The target is L antigen family member 3 from Heteroscleromorpha, shown here by a sequence that may be only one of its domains.

Target sequence: MRFATMTEKHSCELRVPFEHEGEAEVAYNTLKVDPEPPRSGVTKSFLLEKNMLIVTFEAEEARKLRVAVGSSFDLISLVVDTIREFGTTPPT

Starting binder, a minibinder of 65 residues: MMKIKIYLGPNGRLRVTIKAFFKDKDGKPSKRYIELNFDFPKDDPEAIELFLSLIEKFEKAVEKQ

Structure prediction before any mutation:
Amino acid sequence: MRFATMTEKHSCELRVPFEHEGEAEVAYNTLKVDPEPPRSGVTKSFLLEKNMLIVTFEAEEARKLRVAVGSSFDLISLVVDTIREFGTTPPT
Amino acid sequence: MMKIKIYLGPNGRLRVTIKAFFKDKDGKPSKRYIELNFDFPKDDPEAIELFLSLIEKFEKAVEKQ
Repeated sequence: MRFATMTEKHSCELRVPFEHEGEAEVAYNTLKVDPEPPRSGVTKSFLLEKNMLIVTFEAEEARKLRVAVGSSFDLISLVVDTIREFGTTPPT
Repeated sequence: MMKIKIYLGPNGRLRVTIKAFFKDKDGKPSKRYIELNFDFPKDDPEAIELFLSLIEKFEKAVEKQ
């Protein structure tokens, strides 16, 4: 039996708290300037709730989420590490 | 430190949570974390493989601190 339903959708959400709203805003603006290609089959959305950065992904197949979620996680991890180590000045 | 939660919903969907905490610049625990929530049909092997790969990715990120 083949049955198409909304329960076949896959969704992923990354939630990242920051200590201050300004930090979350910087992260939000950094991530927003590098949007995902619309042809990727992934819908990517950004929300900023006070100190919380929220990135949401939706796709019909899990394999389509792998690249988008991984790339976003890597960039977010870099931002978090930078704030942890140096505030706003990353070493390179 | 990494925390994982798994819920099976009444509609046959899994909701999984990975929460990874980062250390501060002194190597001590901090309030900083990345939380992932992933919602998918329970009988989807590709989704399960993705979840497992995300666990590994989060674990490696925590270990790099």

The structures and the effects on binding described here are all computed, presumably sensible guesses from a structure prediction model, and none has been measured.

### Trial 1: E35Q/D39E/D44N

Together, these three replacements are expected to hurt binding badly, so the starting design remains the parent sequence. E35 and D39 sit on the binder's strand 3, where their backbones hydrogen-bond with the backbones of target R15 and S11. Q35 keeps its place, but E39 only grazes S11. In the loop that follows, D44 hydrogen-bonds to target H10, and N44 all but loses that contact. The two weakened contacts may contribute, though the trial cannot separate the replacements.

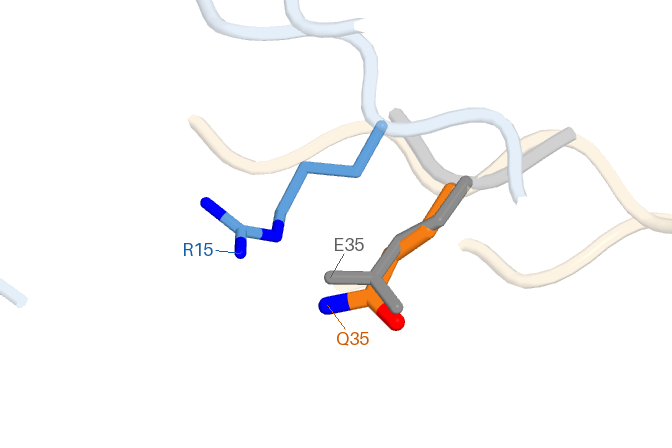
The E35Q replacement beside target R15, with the old side chain in gray, the new one in orange and the target's residues in blue. In every panel, a dashed line is a polar contact in that particular model; the text goes by what most predictions agree on, which may be fewer bonds.

### Trial 2: R13A/Q65M

This pair is expected to hurt binding badly, and the parent sequence stands. R13, on the binder's strand 2, hydrogen-bonds through its side chain to the backbone of target K9; alanine is too short to do so. Q65, at the binder's tail, hydrogen-bonds to target R84, and methionine makes no lasting contact there. Binder D44 gains a hydrogen bond to the backbone of target A62, but that does not rescue the prediction. Losing two polar links is a plausible reason.

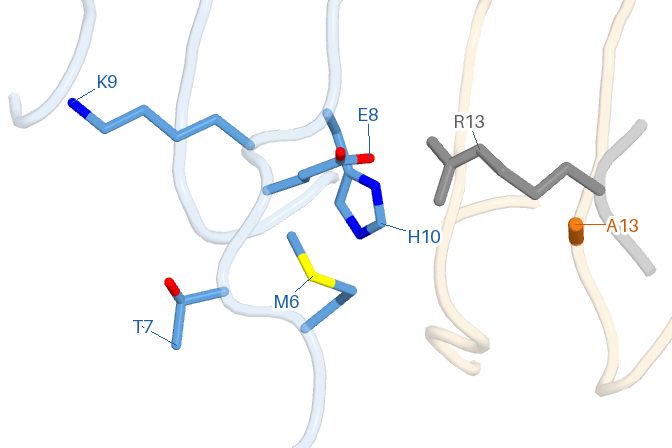
The R13A replacement, near target residues M6, T7, E8, K9 and H10.

### Trial 3: K23L/Y33F

Binding is expected to suffer badly from this pair, which is not kept. K23 is a loop residue that just brushes target R84, while Y33, on strand 3, rests against target P17. The model places neither new side chain reliably. Y33F removes only a hydroxyl group and K23L removes a positive charge near another one, so neither the chemistry nor the contacts readily explain so large a loss.

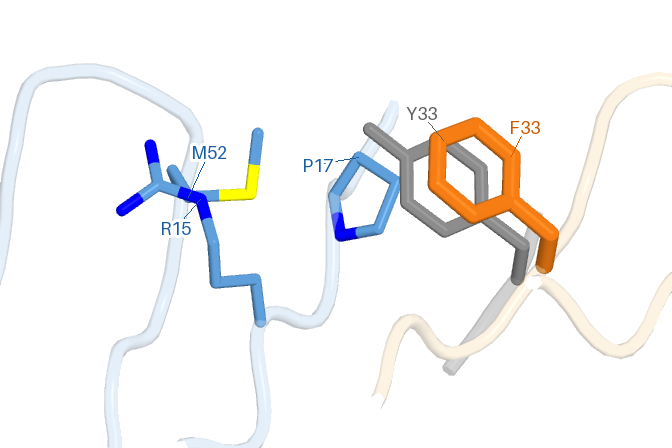
The Y33F replacement, near target residues R15, P17 and M52.

### Trial 4: R32Y/P41D

The two replacements are expected to hurt binding plainly, and the parent sequence is unchanged. R32, in the loop before strand 3, lies along target V80 and R84; Y32 keeps only R84. At the end of strand 3, P41 sits against target E8 and H10, and D41 holds neither. The binder also shifts, losing the contacts of R13, D39 and D44. One possible reason is that D41 brings a negative charge close to E8, which is also negative.

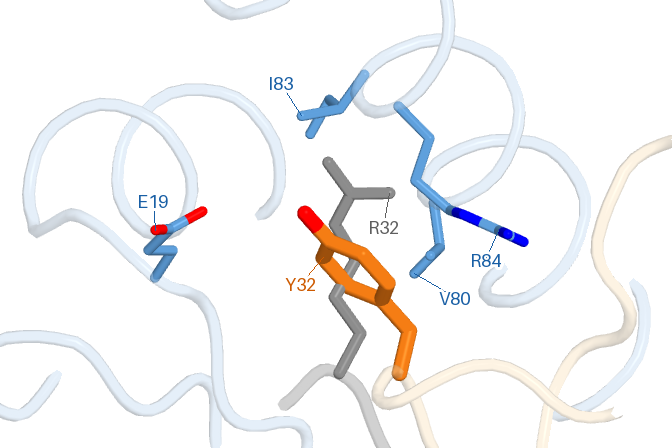
The R32Y replacement, near target residues E19, V80, I83 and R84.

### Trial 5: D39E/K57R

A large loss is expected from this pair, and neither replacement is carried forward. K57, on helix 1, lies over target G70 and F73 and forms a salt bridge with D74. R57 does all of this and adds a hydrogen bond to the backbone of G70. The losses lie elsewhere: E39 scarcely meets S11, P41 leaves E8, and S53 gives up its hydrogen bond to target R66. Those losses may outweigh what arginine gains.

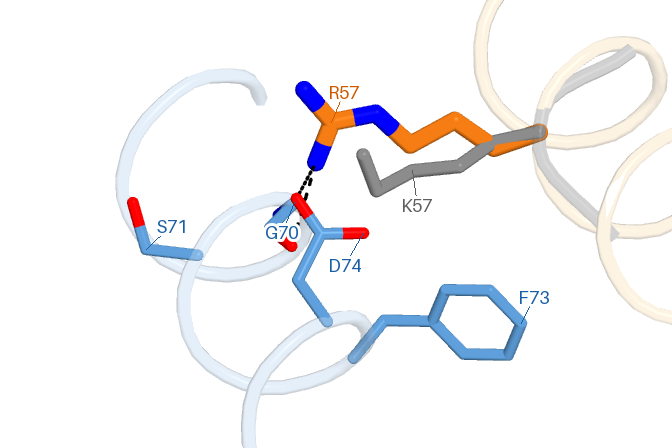
The K57R replacement, near target residues G70, S71, F73 and D74.

### Trial 6: K23L/D39L

Again binding is expected to be hurt badly, and the parent sequence stays as it is. Both replacements exchange a charged side chain for a greasy one, K23 near target R84 and D39 beside target S11. Neither leucine is placed reliably, and the backbone pairing between D39 and S11 is no longer seen. Leucine may suit the polar surroundings of S11 poorly, but the pair cannot be split.

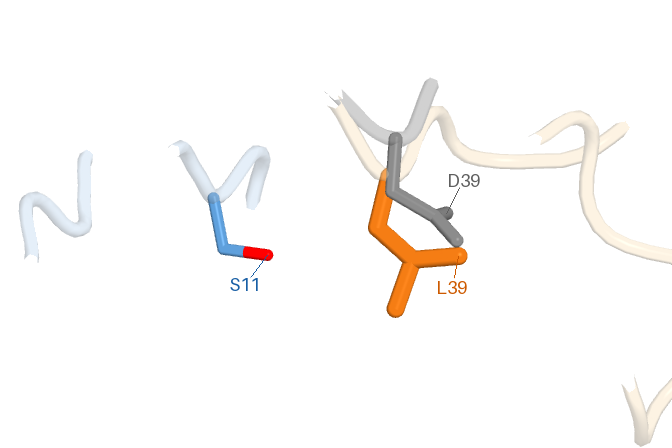
The D39L replacement, near target S11.

### Trial 7: D39N/L54V

This pair, too, is expected to hurt binding badly and is dropped. N39 preserves the backbone hydrogen bonding with target S11, so that contact cannot account for the result. L54, on helix 1, rests against target V69, whereas V54 holds nothing steadily. The hydrogen bond from S53 to target R66 also goes. Valine is shorter than leucine, and may fall short of V69.

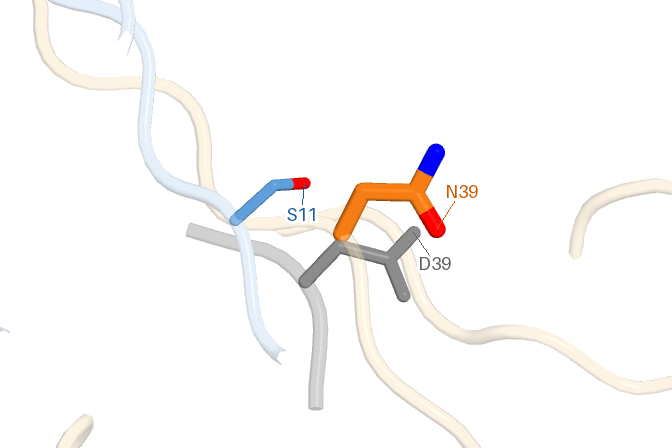
The D39N replacement, near target S11.

### Trial 8: R32Y/K57M

The pair is expected to make little difference, so the parent sequence is kept. Y32 lies against target E19, V80 and R84, one residue more than R32 reaches. M57 gives up the salt bridge with target D74 and settles on R66, V69 and G70 instead. Nearby, binder K31 forms a salt bridge with target E19 and F22 meets S77, while R13, D39 and P41 lose contacts. Gains and losses may simply balance.

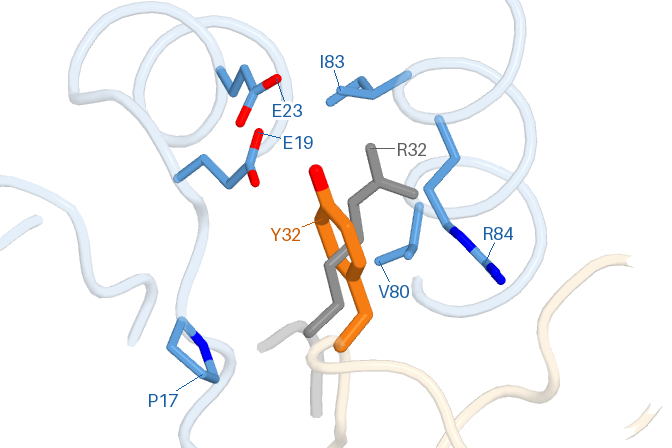
The R32Y replacement, near target residues P17, E19, E23, V80, I83 and R84.

### Trial 9: D39G/E49M

Expected to hurt binding badly, these replacements leave the parent sequence where it was. G39 has no side chain and no longer pairs steadily with target S11. E49, on helix 1, skims target R66, its opposite in charge; M49 does not hold there. P41 and S53 also lose their contacts with target E8 and R66. Removing a negative charge near R66 may be part of the cost.

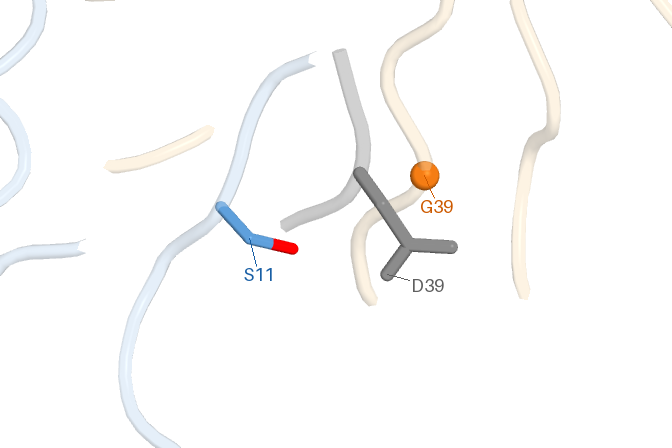
The D39G replacement, near target S11.

### Trial 10: Y33F/E35P/K57L

Little change is expected from this trio, and the parent sequence stays. The model now docks the binder differently, and none of the three new side chains has a steady partner on the target. The old contacts of Y33 with P17, E35 with R15, and K57 with G70, F73 and D74 are all gone. With the whole binder moved, those losses say little about each position, and the contacts do not explain why the prediction holds up.

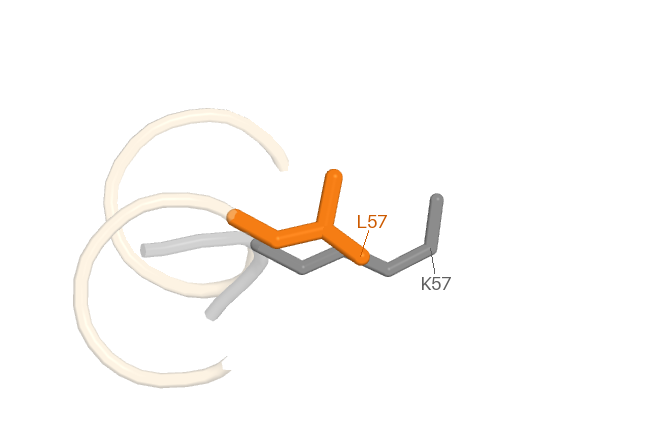
The K57L replacement, with the old binder laid onto the new pose and no target residue close enough to be drawn.

### Trial 11: K31R/F38M/K57M

These three replacements are expected to help binding, and all are carried forward into a new parent sequence. M57 still covers target G70 and F73, though without the salt bridge to D74. On strand 3, M38 keeps C12 but lets go of L65. R31, in the loop, has no steady partner, and R13, D39 and P41 lose contacts. The contact list therefore shrinks while the prediction improves. Methionine, uncharged and flexible, may suit the greasy surface around F73, but no single replacement can claim the gain.

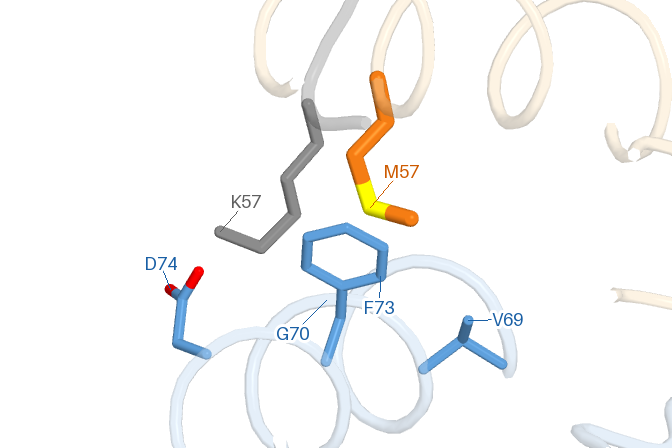
The K57M replacement, near target residues V69, G70, F73 and D74.

### Trial 12: F22A/Y33I

Against the new parent sequence, this pair is expected to hurt binding plainly and is not kept. F22, in a loop, touches target F73 lightly, and Y33 lies on target P17. In the new model the binder docks elsewhere, and neither A22 nor I33 has a steady contact. Both replacements remove an aromatic ring, which may weaken the hold on the original site.

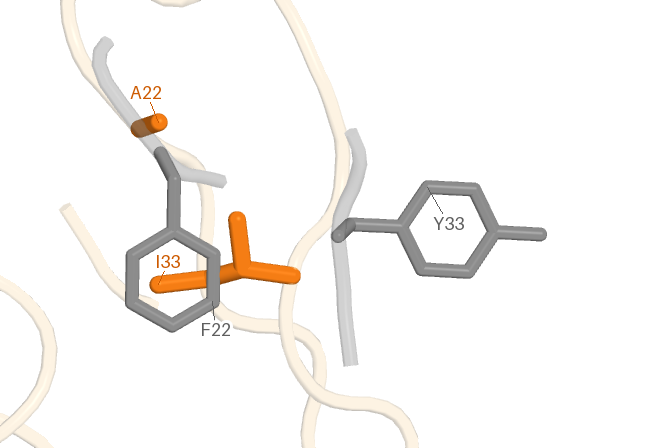
The Y33I and F22A replacements, with the old binder laid onto the new pose and no target residue close enough to be drawn.

### Trial 13: D24R/L36V/A47I

A large loss is expected here, and the parent sequence remains. V36, on strand 3, still rests on target L14 as L36 does. I47, on helix 1, loses A47's light touch on H10. D24, in a loop, skims target R84, and R24 does not stay there. The binder shifts, and D39, F40 and P41 regain contacts with target S11, H10 and E8, without rescuing the prediction. R24 swaps an attraction to R84 for a repulsion, a possible reason.

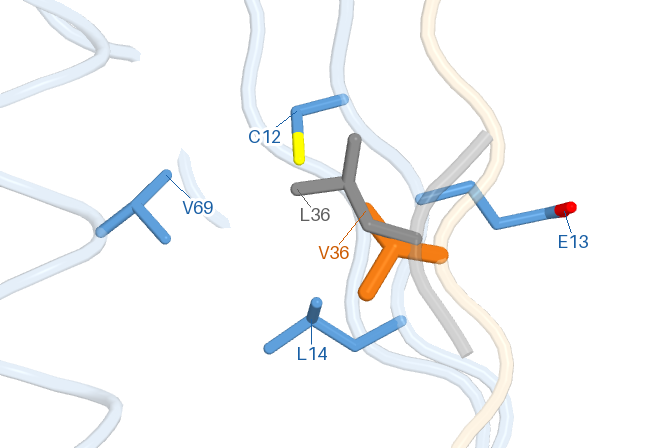
The L36V replacement, near target residues C12, E13, L14 and V69.

### Trial 14: F22H/D44S

Binding is expected to be hurt badly, so both replacements are dropped. S44 still hydrogen-bonds to target H10, and R13, D39 and P41 all regain contacts with the target. The only visible loss is the light touch of F22 on target F73, which H22 does not keep. Histidine is more polar than phenylalanine and may suit that greasy neighbor less, but the contacts hardly account for a drop this large.

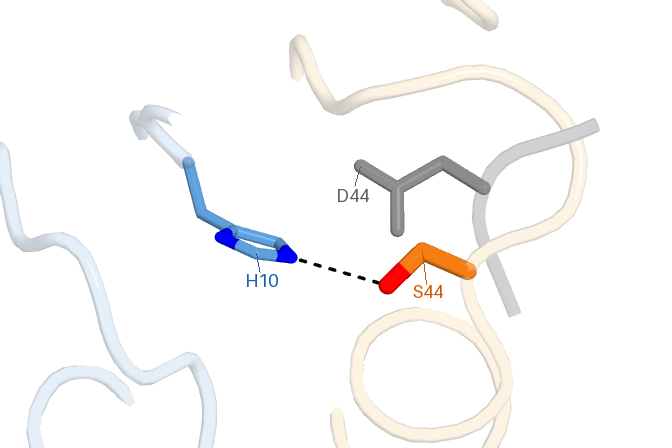
The D44S replacement, near target H10.

### Trial 15: Y33V/E35D/M38W

The trio is expected to hurt binding badly, and the parent sequence is retained. The binder is docked differently, and V33, D35 and W38 all lack steady contacts where Y33, E35 and M38 met target P17, R15 and C12. Tryptophan is much bulkier than methionine and may not fit beside C12, though the other two replacements could equally be responsible.

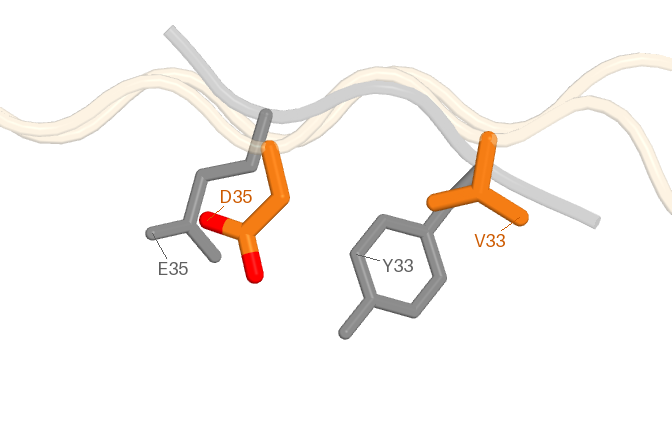
The Y33V and E35D replacements, with the old binder laid onto the new pose and no target residue close enough to be drawn.

### Trial 16: M38A/F58W

Neither replacement is kept, since the pair is expected to hurt binding badly. A38 barely reaches target S11 and C12, where M38 lies firmly on C12. F58, on helix 1, rests on target F73; W58 does the same and adds L14. R13, D39 and F40 gain contacts as well. Alanine may be too small to fill the space at position 38, yet the strain of a larger ring at position 58 cannot be ruled out.

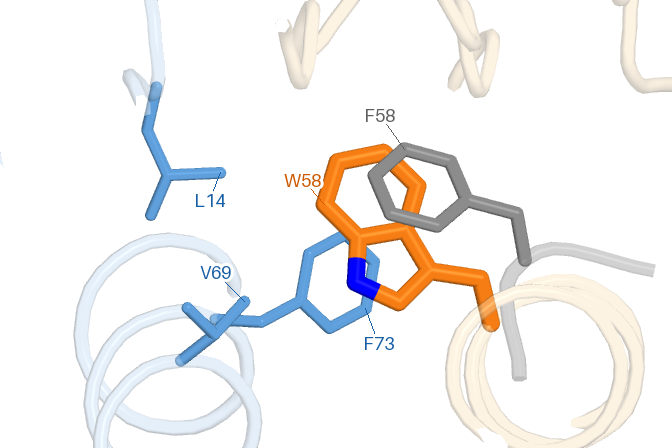
The F58W replacement, near target residues L14, V69 and F73.

### Trial 17: R32Y/L36M/F58M

This trio is expected to hurt binding badly, leaving the parent sequence as it was. In that parent, R32 lies on target V80 with its positive charge close to that of R84. Y32 removes the clash but keeps only R84. M36 holds L14 and adds C12, and M58 stays on F73. The contacts alone do not explain the loss; giving up the aromatic ring of F58 beside F73 is one possibility.

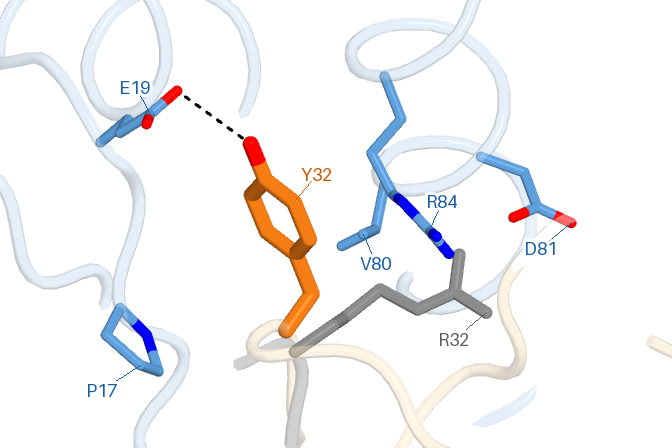
The R32Y replacement, near target residues P17, E19, V80, D81 and R84.

### Trial 18: R32Y/A61K

The pair is expected to help binding, and both replacements are carried forward. Y32 now lies against target E19, V80 and R84, without a positive charge facing R84. Near the end of helix 1, A61 touches only target F73, while K61 covers G70 and F73 and forms a salt bridge with D74. Binder I34, L50 and L54 also gain contacts with L14, H10 and R66, though L50 leaves L65. Better-matched charges at both positions may explain the gain, whose shares cannot be divided.

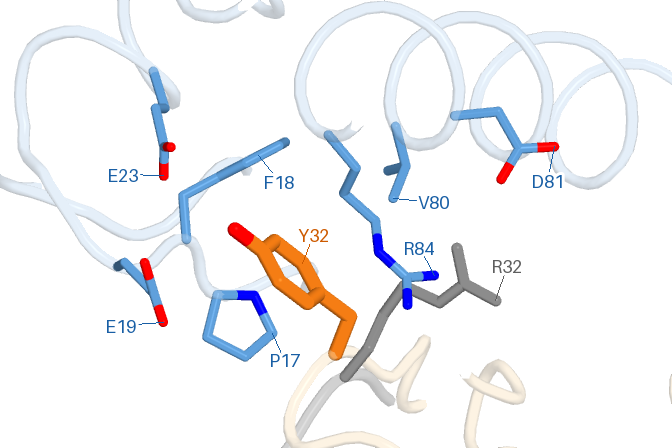
The R32Y replacement, near target residues P17, F18, E19, E23, V80, D81 and R84.

### The final design

The overall best is the design from trial 18, which carries K31R/R32Y/F38M/K57M/A61K and is predicted to bind far better than the start.

Final binder: MMKIKIYLGPNGRLRVTIKAFFKDKDGKPSRYYIELNMDFPKDDPEAIELFLSLIEMFEKKVEKQ

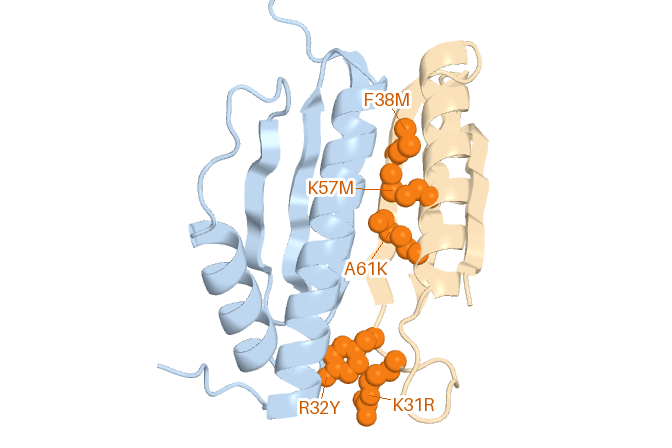
The whole final complex, with the target in pale blue, the binder in pale orange and the side chains that differ from the start as orange spheres.

### What this target wants from a binder

The predictions favor a strand and a helix working together. On binder strand 3, the backbones of E35 and N37 pair with target R15 and E13, while I34, L36 and M38 offer greasy side chains to the target's L14, V16, F73, I76 and C12. On helix 1, L50, L54, M57 and F58 cover the surface from A62 to F73, and S53 hydrogen-bonds to R66.

Charge matters at the edges. K61 pairs with target D74, and R31 with E19. Position 57 tolerates methionine, which suggests that its own salt bridge is dispensable. Tyrosine at 32 fares well beside K61, but its results elsewhere vary with its partners.

Every replacement tried at L36, L54, F58, D39 and D44 belongs to a trial with a large predicted loss, so these residues are best left alone. All had company, however, and the contacts of D39 and D44 do not explain their cases. At position 38, methionine looks preferable to alanine or tryptophan, with the same caution. It also seems wise to avoid acid near target E8, added positive charge near R84, and the loss of aromatic rings at F22 and Y33, although phenylalanine at 33 gave mixed results.